The target is a SpoIIAA-like protein from Chryseolinea.

Target sequence: MPHIYTLRQDADEILVVDYTGCNEAQMMQLATKFRELIQTRSEPVLAMAIFNDRTYVTPTFMRHAEKESGAVMPLLEKVAFVGLSTTKRIILQGYNILFGRTFQPFETQEEAIRYLVDRSQSDKKSPY

Starting binder sequence: MREFTERDRRIEEARARRRRKRKRLRKAWRRMVRLLERVQGGDDDNEEAIEKEILEVGEEMREVAED

Structure prediction before any mutation:
């Protein structure tokens, strides 16, 4: 499926879900597939969700995505969002507050990838 | 029993405060979602004002959460 794929950055794998060009039904299906793929992984998952200005985010999709991501939150190490408009970024921060999440928005995929693969804190905790 | 267990009272007050906080947060978030629907539709002449209101509600949520 062209909207879900794995991106390799050095030694890390990033699971990508691309919602651009999708209607509500397609976005709902992608959120479910995303959860299913996360559940197949034996290691914590780095994830990136891609949007653009033409991506319609509905209350129905938001409820579905919350349910799906909530089922696999312990398996998610970091989640980055790319391409959210200013208003959608504000709504994401409100969602983080309400549901206790740490989803981070970025303007570019390059910025999101750098965040996702940043291990400075992990290196600090592991002296060996 | 003057203060039949000050500890029990403090626990119940904290729980009530958390319930009120979450109720306010959920209400504010629902308002932002409704405002987003209007902006995404592209039919509203007040798009800039709606976006400003989304920003203001988001700030309210941050303030409530920090209380």
């Amino acid at each position: 499926m062209p909207h879900i794929y794995t991106l390799r950055q050095d030694a890390d794998e990033i699971l990508v879900v691309d919602y651009t060009g999708c209607n509500e039904a397609q976005m709902m299906q992608l959120a479910t597939k995303f959860r299913e793929l996360i559940q197949t992984r034996s290691e914590p998952v780095l994830a990136m969700a891609i949007f653009n200005d033409r991506t319609y985010v509905t209350p129905t999709f938001m409820r579905h995505a919350e349910k799906e991501s909530g089922a696999v939150m312990p398996l998610l190490e970091k989640v980055a969002f790319v391409g959210l408009s200013t208003t959608k970024r504000i709504i994401l921060q409100g969602y983080n507050i309400l549901f206790g999440r740490t989803f981070q928005p970025f303007e570019t995929q390059e910025e999101a990838i750098r965040y996702l693969v940043d291990r400075s804190q992990s290196d600090k905790k592991s002296p060996y | 029993m003057r203060e039949f267990t000050e500890r029990d009272r403090r626990i119940e007050e904290a729980r009530a405060r958390r319930r009120r906080k979450r109720k306010r947060l959920r209400k504010a978030w629902r308002r932002m979602v409704r405002l987003l629907e209007r902006v995404q539709g592209g039919d509203d002449d007040n798009e800039e004002a709606i976006e400003k209101e989304i920003l203001e509600v988001g700030e309210e949520m941050r303030e409530v959460a920090e209380d």

Every structure here is a computed model, and every binding outcome is a prediction rather than a measurement.

Is I54A+L55H+R62M a good idea or a bad idea for binding? A bad one: predicted binding drops below that of the starting design. The binder's Ile54 rests against the target's Thr87 and Ile90, whereas Ala54 reaches only Ile90, and His55 gives up most of leucine's contact with Ile90. Met62 still meets the target's Ile97. Thinner nonpolar cover may be the cost, though no single swap can be blamed.

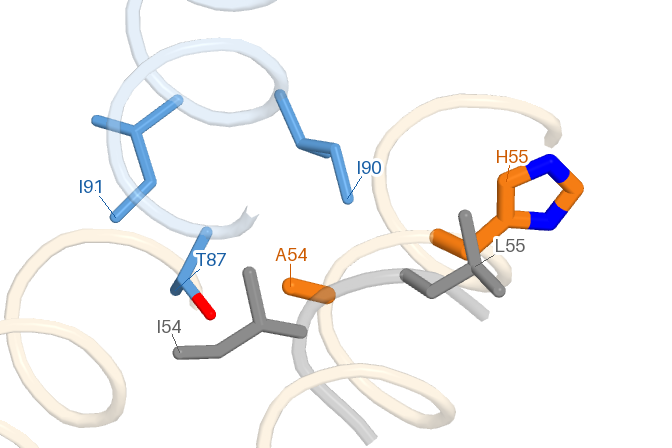
I54A+L55H beside the target's Thr87, Ile90 and Ile91, with old side chains gray, new ones orange and target residues blue. Throughout, dashed lines are the polar contacts of just the one model drawn; the text counts only contacts that most of the models share.

How does M32W compare with the best design so far? Its predicted affinity falls far short. Met32, on the binder's first helix, lies against the target's Ile91, and with tryptophan there the binder has no reliable placement. A rigid double ring may not fit where a flexible chain does.

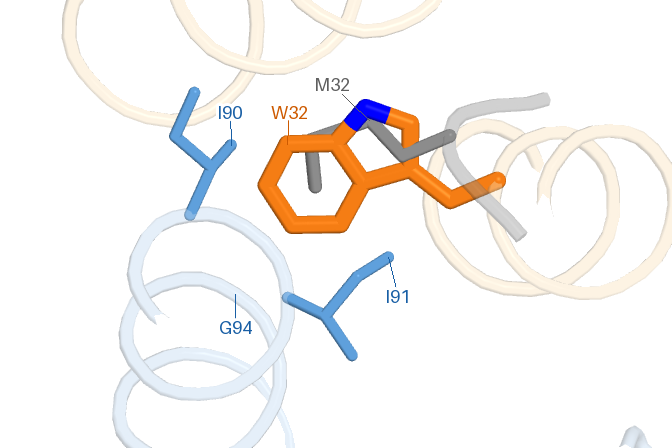
M32W with the target's Ile90, Ile91 and Gly94.

Would skipping L25M mean missing a better binder? No, predicted binding declines sharply. The binder's Leu25 leans on the target's Ile97, while the methionine candidate finds no dependable binding position. Both side chains are nonpolar and similar in size, and the contacts do not explain so large a loss.

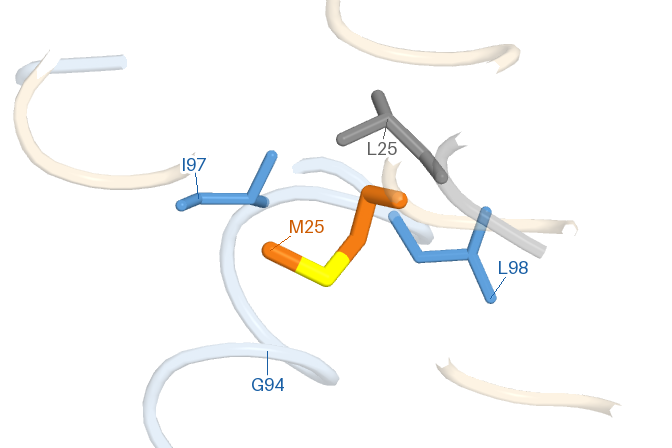
L25M near the target's Gly94, Ile97 and Leu98.

What does E51L do to binding? It is predicted to impair it. On the binder's second helix, leucine touches the target's Thr87 just as glutamate does, so the contacts leave the decline unexplained.

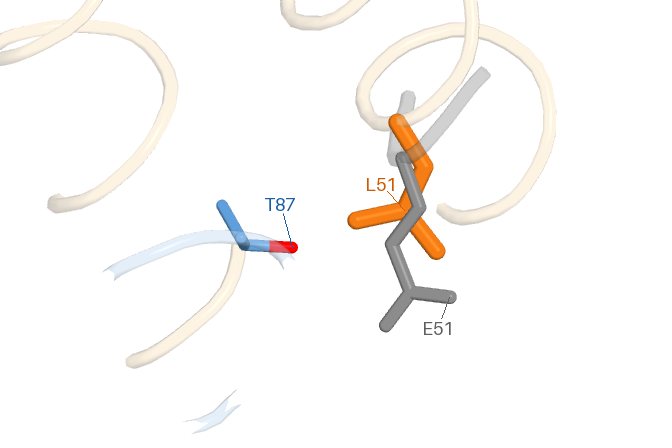
E51L next to the target's Thr87.

Good or bad for binding: I54E+R62D+A65F? Very bad, by prediction, with no trustworthy bound arrangement. Before the swaps, the binder's Ile54 covers the target's Thr87 and Ile90, Arg62 meets its Ile97, and Ala65 grazes that same residue. Acidic groups beside nonpolar surface could be costly, as could phenylalanine's bulk.

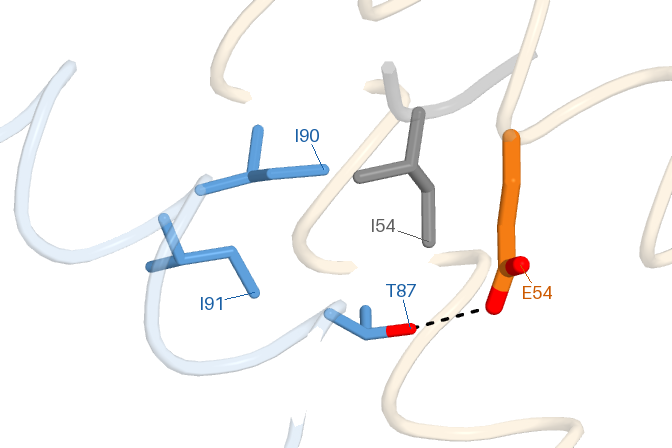
I54E with the target's Thr87, Ile90 and Ile91.

Is E37H+G41N+L55W a good idea or a bad one? Neither, really: predicted binding holds steady. The binder's His37 keeps the contact with the target's Pro59 and adds its Tyr56, to which Asn41 forms a hydrogen bond. Trp55 takes leucine's place against the target's Ile90. The added contacts bring no net gain, and the starting design stays.

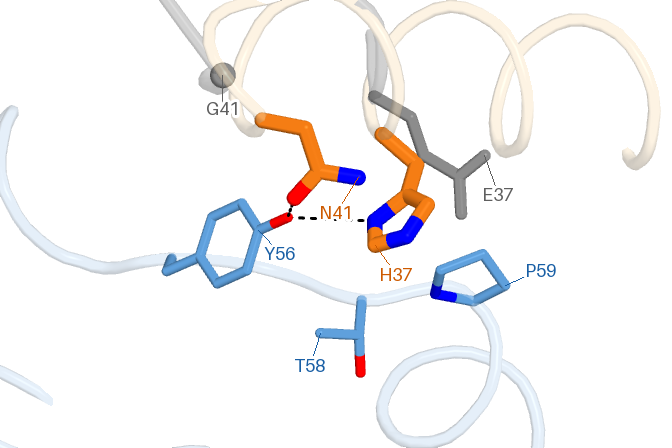
E37H+G41N beside the target's Tyr56, Thr58 and Pro59.

How does W29F measure up against the best design so far? It outperforms it in predicted affinity and is carried forward. On the binder's first helix, Phe29 keeps tryptophan's contacts with the target's Met62, Gly94, Tyr95 and Leu98, and adds Ile91. The smaller, wholly nonpolar ring may settle more snugly over Gly94, where the lack of a side chain leaves room.

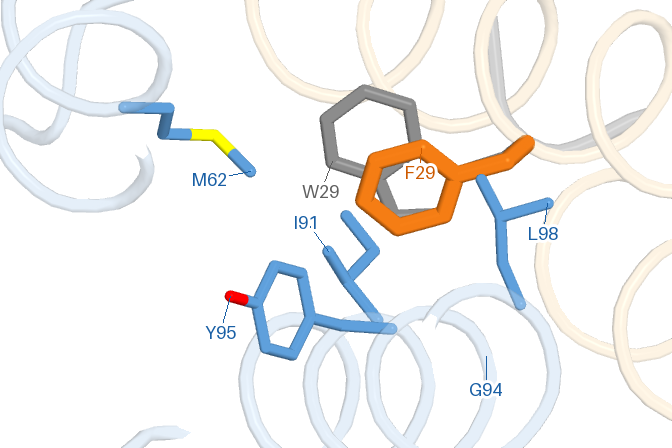
W29F among the target's Met62, Ile91, Gly94, Tyr95 and Leu98.

Would passing over M32R+Q40Y+G58L cost us a better binder? No, predicted binding is far weaker, and the candidate cannot be placed with confidence. The binder's Gln40 ordinarily hydrogen-bonds to the target's Lys88 and Val57 backbone, while Met32 and Gly58 sit by the target's Ile91 and Ile90, respectively. Lost hydrogen bonds, buried charge and crowding are all possible causes.

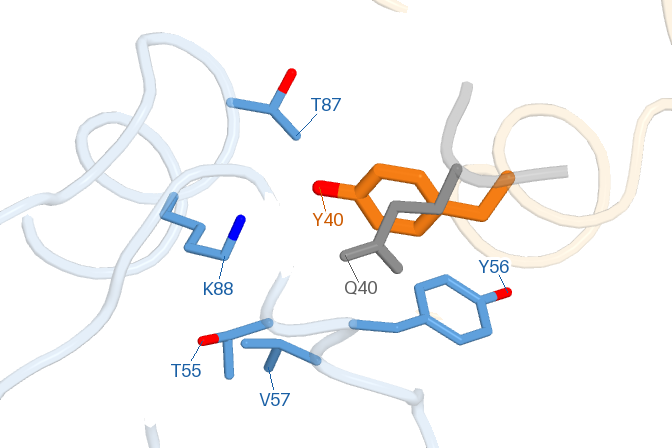
Q40Y with the target's Tyr56, Val57 and Lys88.

What is the binding outcome of E37V? Essentially unchanged, by prediction. Valine sits against the target's Pro59 as the binder's Glu37 does, suggesting that this contact needs no negative charge.

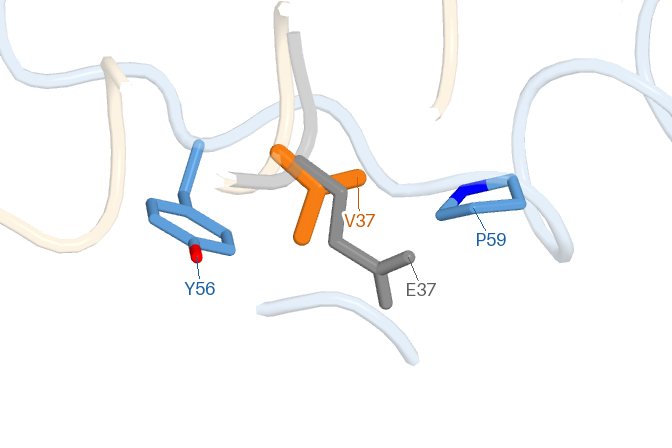
E37V near the target's Tyr56 and Pro59.

Good or bad for binding: V33L+E37D+V39L? Good: predicted affinity rises, and all three first-helix swaps join W29F in the best design so far. The binder's Leu33 retains valine's contacts with the target's Pro59 and Met62. Asp37 stays against Pro59 and adds hydrogen bonds to the target's Tyr56 through both side chain and backbone. Leu39 reaches the target's Thr87, where valine has no steady contact.

Elsewhere, the binder's Met32 gains the target's Ile90, while Gln40 loses its bond to the target's Lys88. Fuller packing and the new polar links may both help, but the credit belongs to the set.

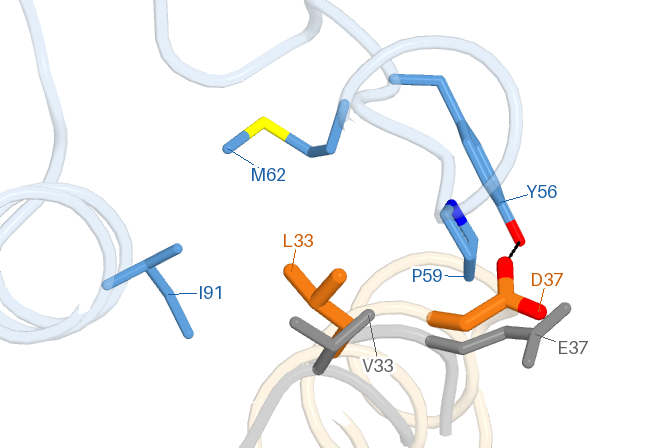
V33L+E37D beside the target's Tyr56, Pro59, Met62 and Ile91.

Is R22M+I54S+R62D a good move or a bad move? A bad one, with a steep drop in predicted binding. The binder's Met22 touches the target's Leu98 but lacks arginine's hydrogen bond to its backbone. Ser54 keeps the target's Ile90 and loses Thr87, while Asp62 loses a hydrogen bond to the target's Gln93 and scarcely reaches Ile97. Shorter, polar replacements may loosen the second helix's hold, though the effects cannot be separated.

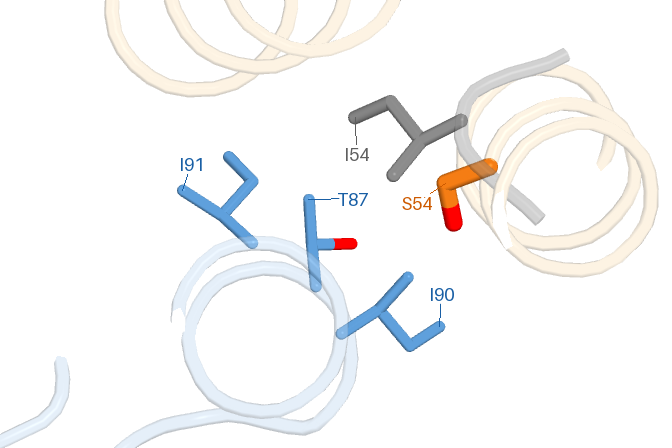
I54S with the target's Thr87, Ile90 and Ile91.

Where does M32F stand relative to the best design so far? Far below it in predicted affinity. The binder's Met32 lies across the target's Ile90 and Ile91, and phenylalanine leaves no convincing complex. Like tryptophan, it suggests that this spot has little room for a ring.

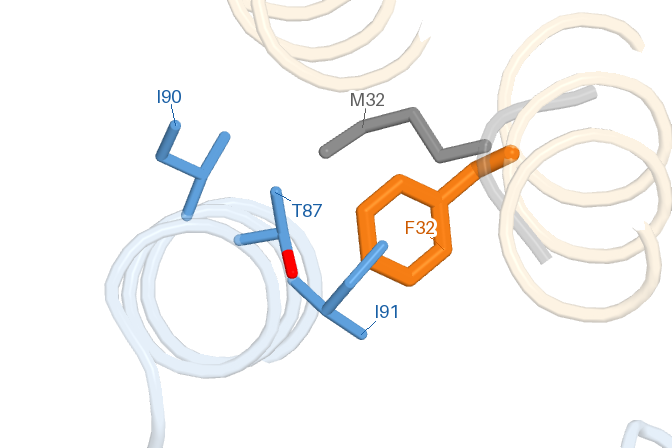
M32F laid onto the earlier design's pose, beside the target's Thr87, Ile90 and Ile91.

Would leaving out M32Q+L55A+E63R mean missing a better binder? No, it is predicted to bind about the same. The binder's Gln32 keeps the target's Ile91 but loses Ile90, which Ala55 only brushes. Position 63 has no steady target contact either way. Glutamine is unbranched and close to methionine in size, so shape may matter more than polarity at position 32.

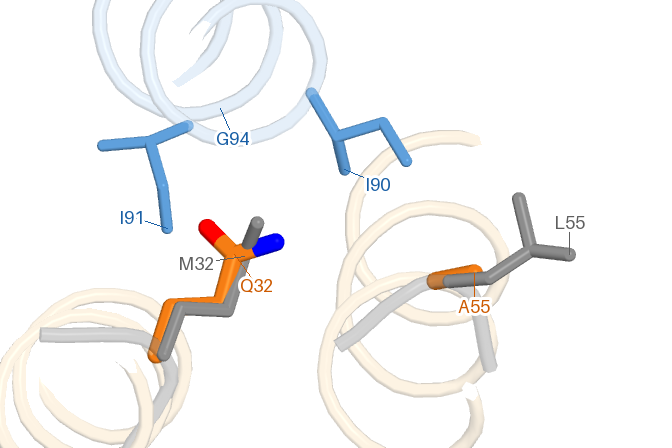
M32Q+L55A near the target's Ile90, Ile91 and Gly94.

How does binding respond to R22K+L25N+M32Q? It is predicted to stay about level. The binder's Lys22 touches the target's Leu98 without arginine's hydrogen bond, Asn25 only skims the target's Ile97 and Leu98, and Gln32 again keeps Ile91. Close packing by the binder's Leu25 seems dispensable here, which leaves the L25M result puzzling.

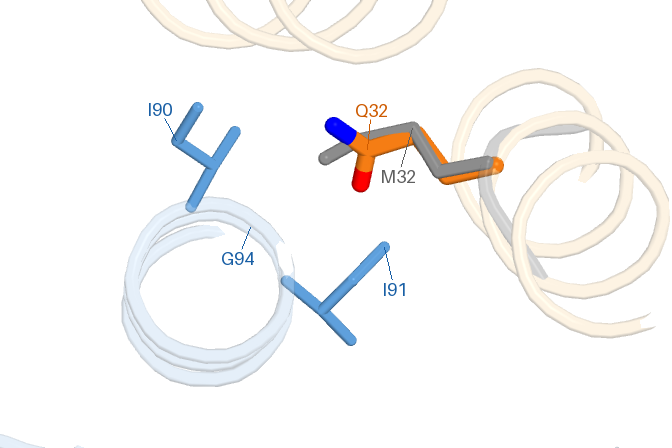
M32Q with the target's Ile90, Ile91 and Gly94.

Good or bad for binding: R26E? Neither, according to the prediction. The binder's Glu26 lies against the target's Leu98 as arginine does, although the binder's Arg22 loses its hydrogen bond there. The contact probably relies on the side chain's carbon stem, whatever the charge at its tip.

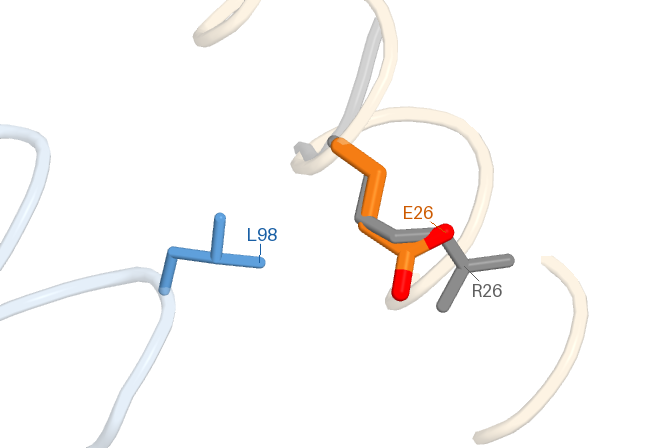
R26E beside the target's Leu98.

Is M61S a good idea or a bad idea? A bad one: predicted binding falls a long way. The binder's Met61 reaches from the second helix to the target's Gly94, whereas serine merely grazes Ile97. The binder's Met32 also loses the target's Ile90. A long nonpolar chain seems to fill space over the glycine that serine leaves empty.

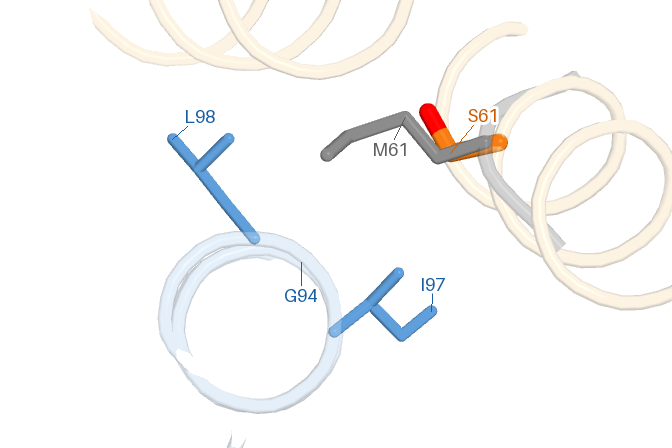
M61S near the target's Gly94, Ile97 and Leu98.

How does R24V compare with the best design so far? It matches it closely in predicted affinity. Neither side chain at binder position 24 steadily touches the target, and the binder's Glu51 loses contact with the target's Thr87 at no evident cost.

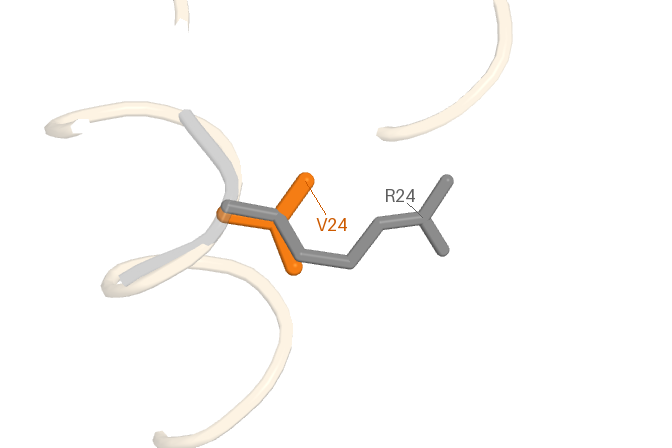
R24V, with no target residue close enough to draw.

Would setting aside R7L+M32Q+R62V forfeit a better binder? No, expected binding is about the same. Binder position 7 stays out of the interface, and Gln32 keeps only the target's Ile91. Val62 still meets the target's Ile97 but cannot bond to Gln93, and the binder's Arg22 loses its hydrogen bond too. Neither bond appears essential in this combination.

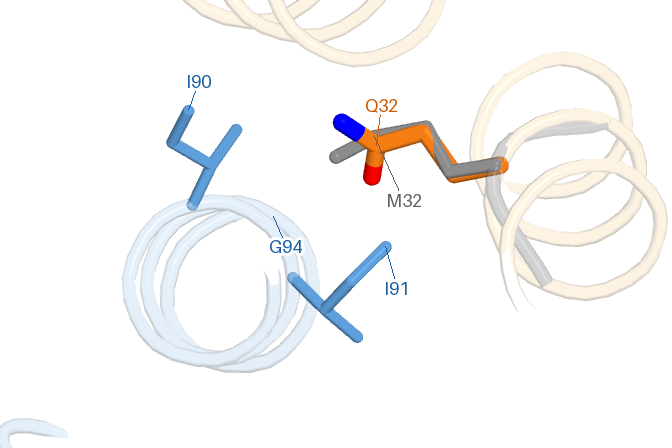
M32Q beside the target's Ile90, Ile91 and Gly94.

What effect does R30D have on binding? Little or none is predicted. Neither arginine nor aspartate at binder position 30 has a lasting target contact, which probably explains why reversing the charge is tolerated.

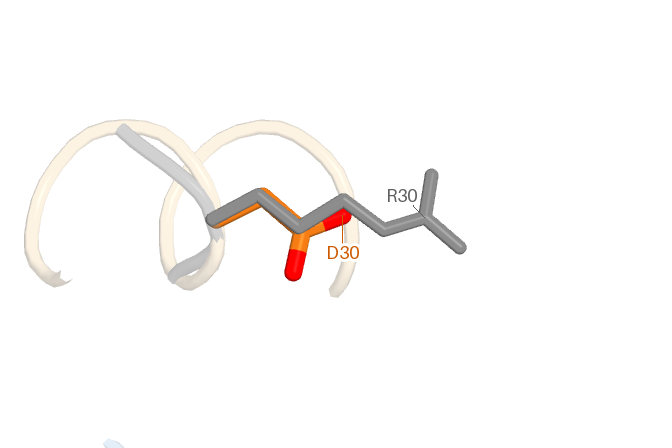
R30D, with no target residue near enough to show.

The best design overall carries W29F+V33L+E37D+V39L. It is predicted to bind better than the starting design, through a confidently modeled interface.

Final binder sequence: MREFTERDRRIEEARARRRRKRKRLRKAFRRMLRLLDRLQGGDDDNEEAIEKEILEVGEEMREVAED

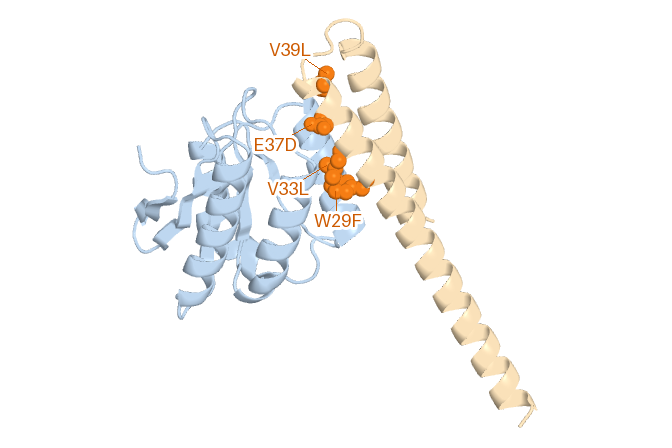
The whole final complex, with the target pale blue, the binder pale orange and the side chains that differ from the start as orange spheres.

The predictions favor a binder that covers the target's Ile90, Ile91, Gly94, Tyr95, Ile97 and Leu98 with well-sized, mostly nonpolar side chains. On the binder, that means phenylalanine over tryptophan at 29, a slender chain such as methionine or glutamine at 32, and a long nonpolar one at 61. Leu33, Asp37 and Leu39 are favored as a group, pairing contacts on the target's Pro59, Met62 and Thr87 with hydrogen bonds to its Tyr56. Binder positions 24, 26 and 30 can do without their positive charge.

The predictions argue against aromatic rings at binder position 32, methionine at 25, serine at 61 and leucine at 51. They also lean toward keeping the binder's Ile54 and Gln40 and avoiding aspartate at 62, although that evidence comes only from combined swaps.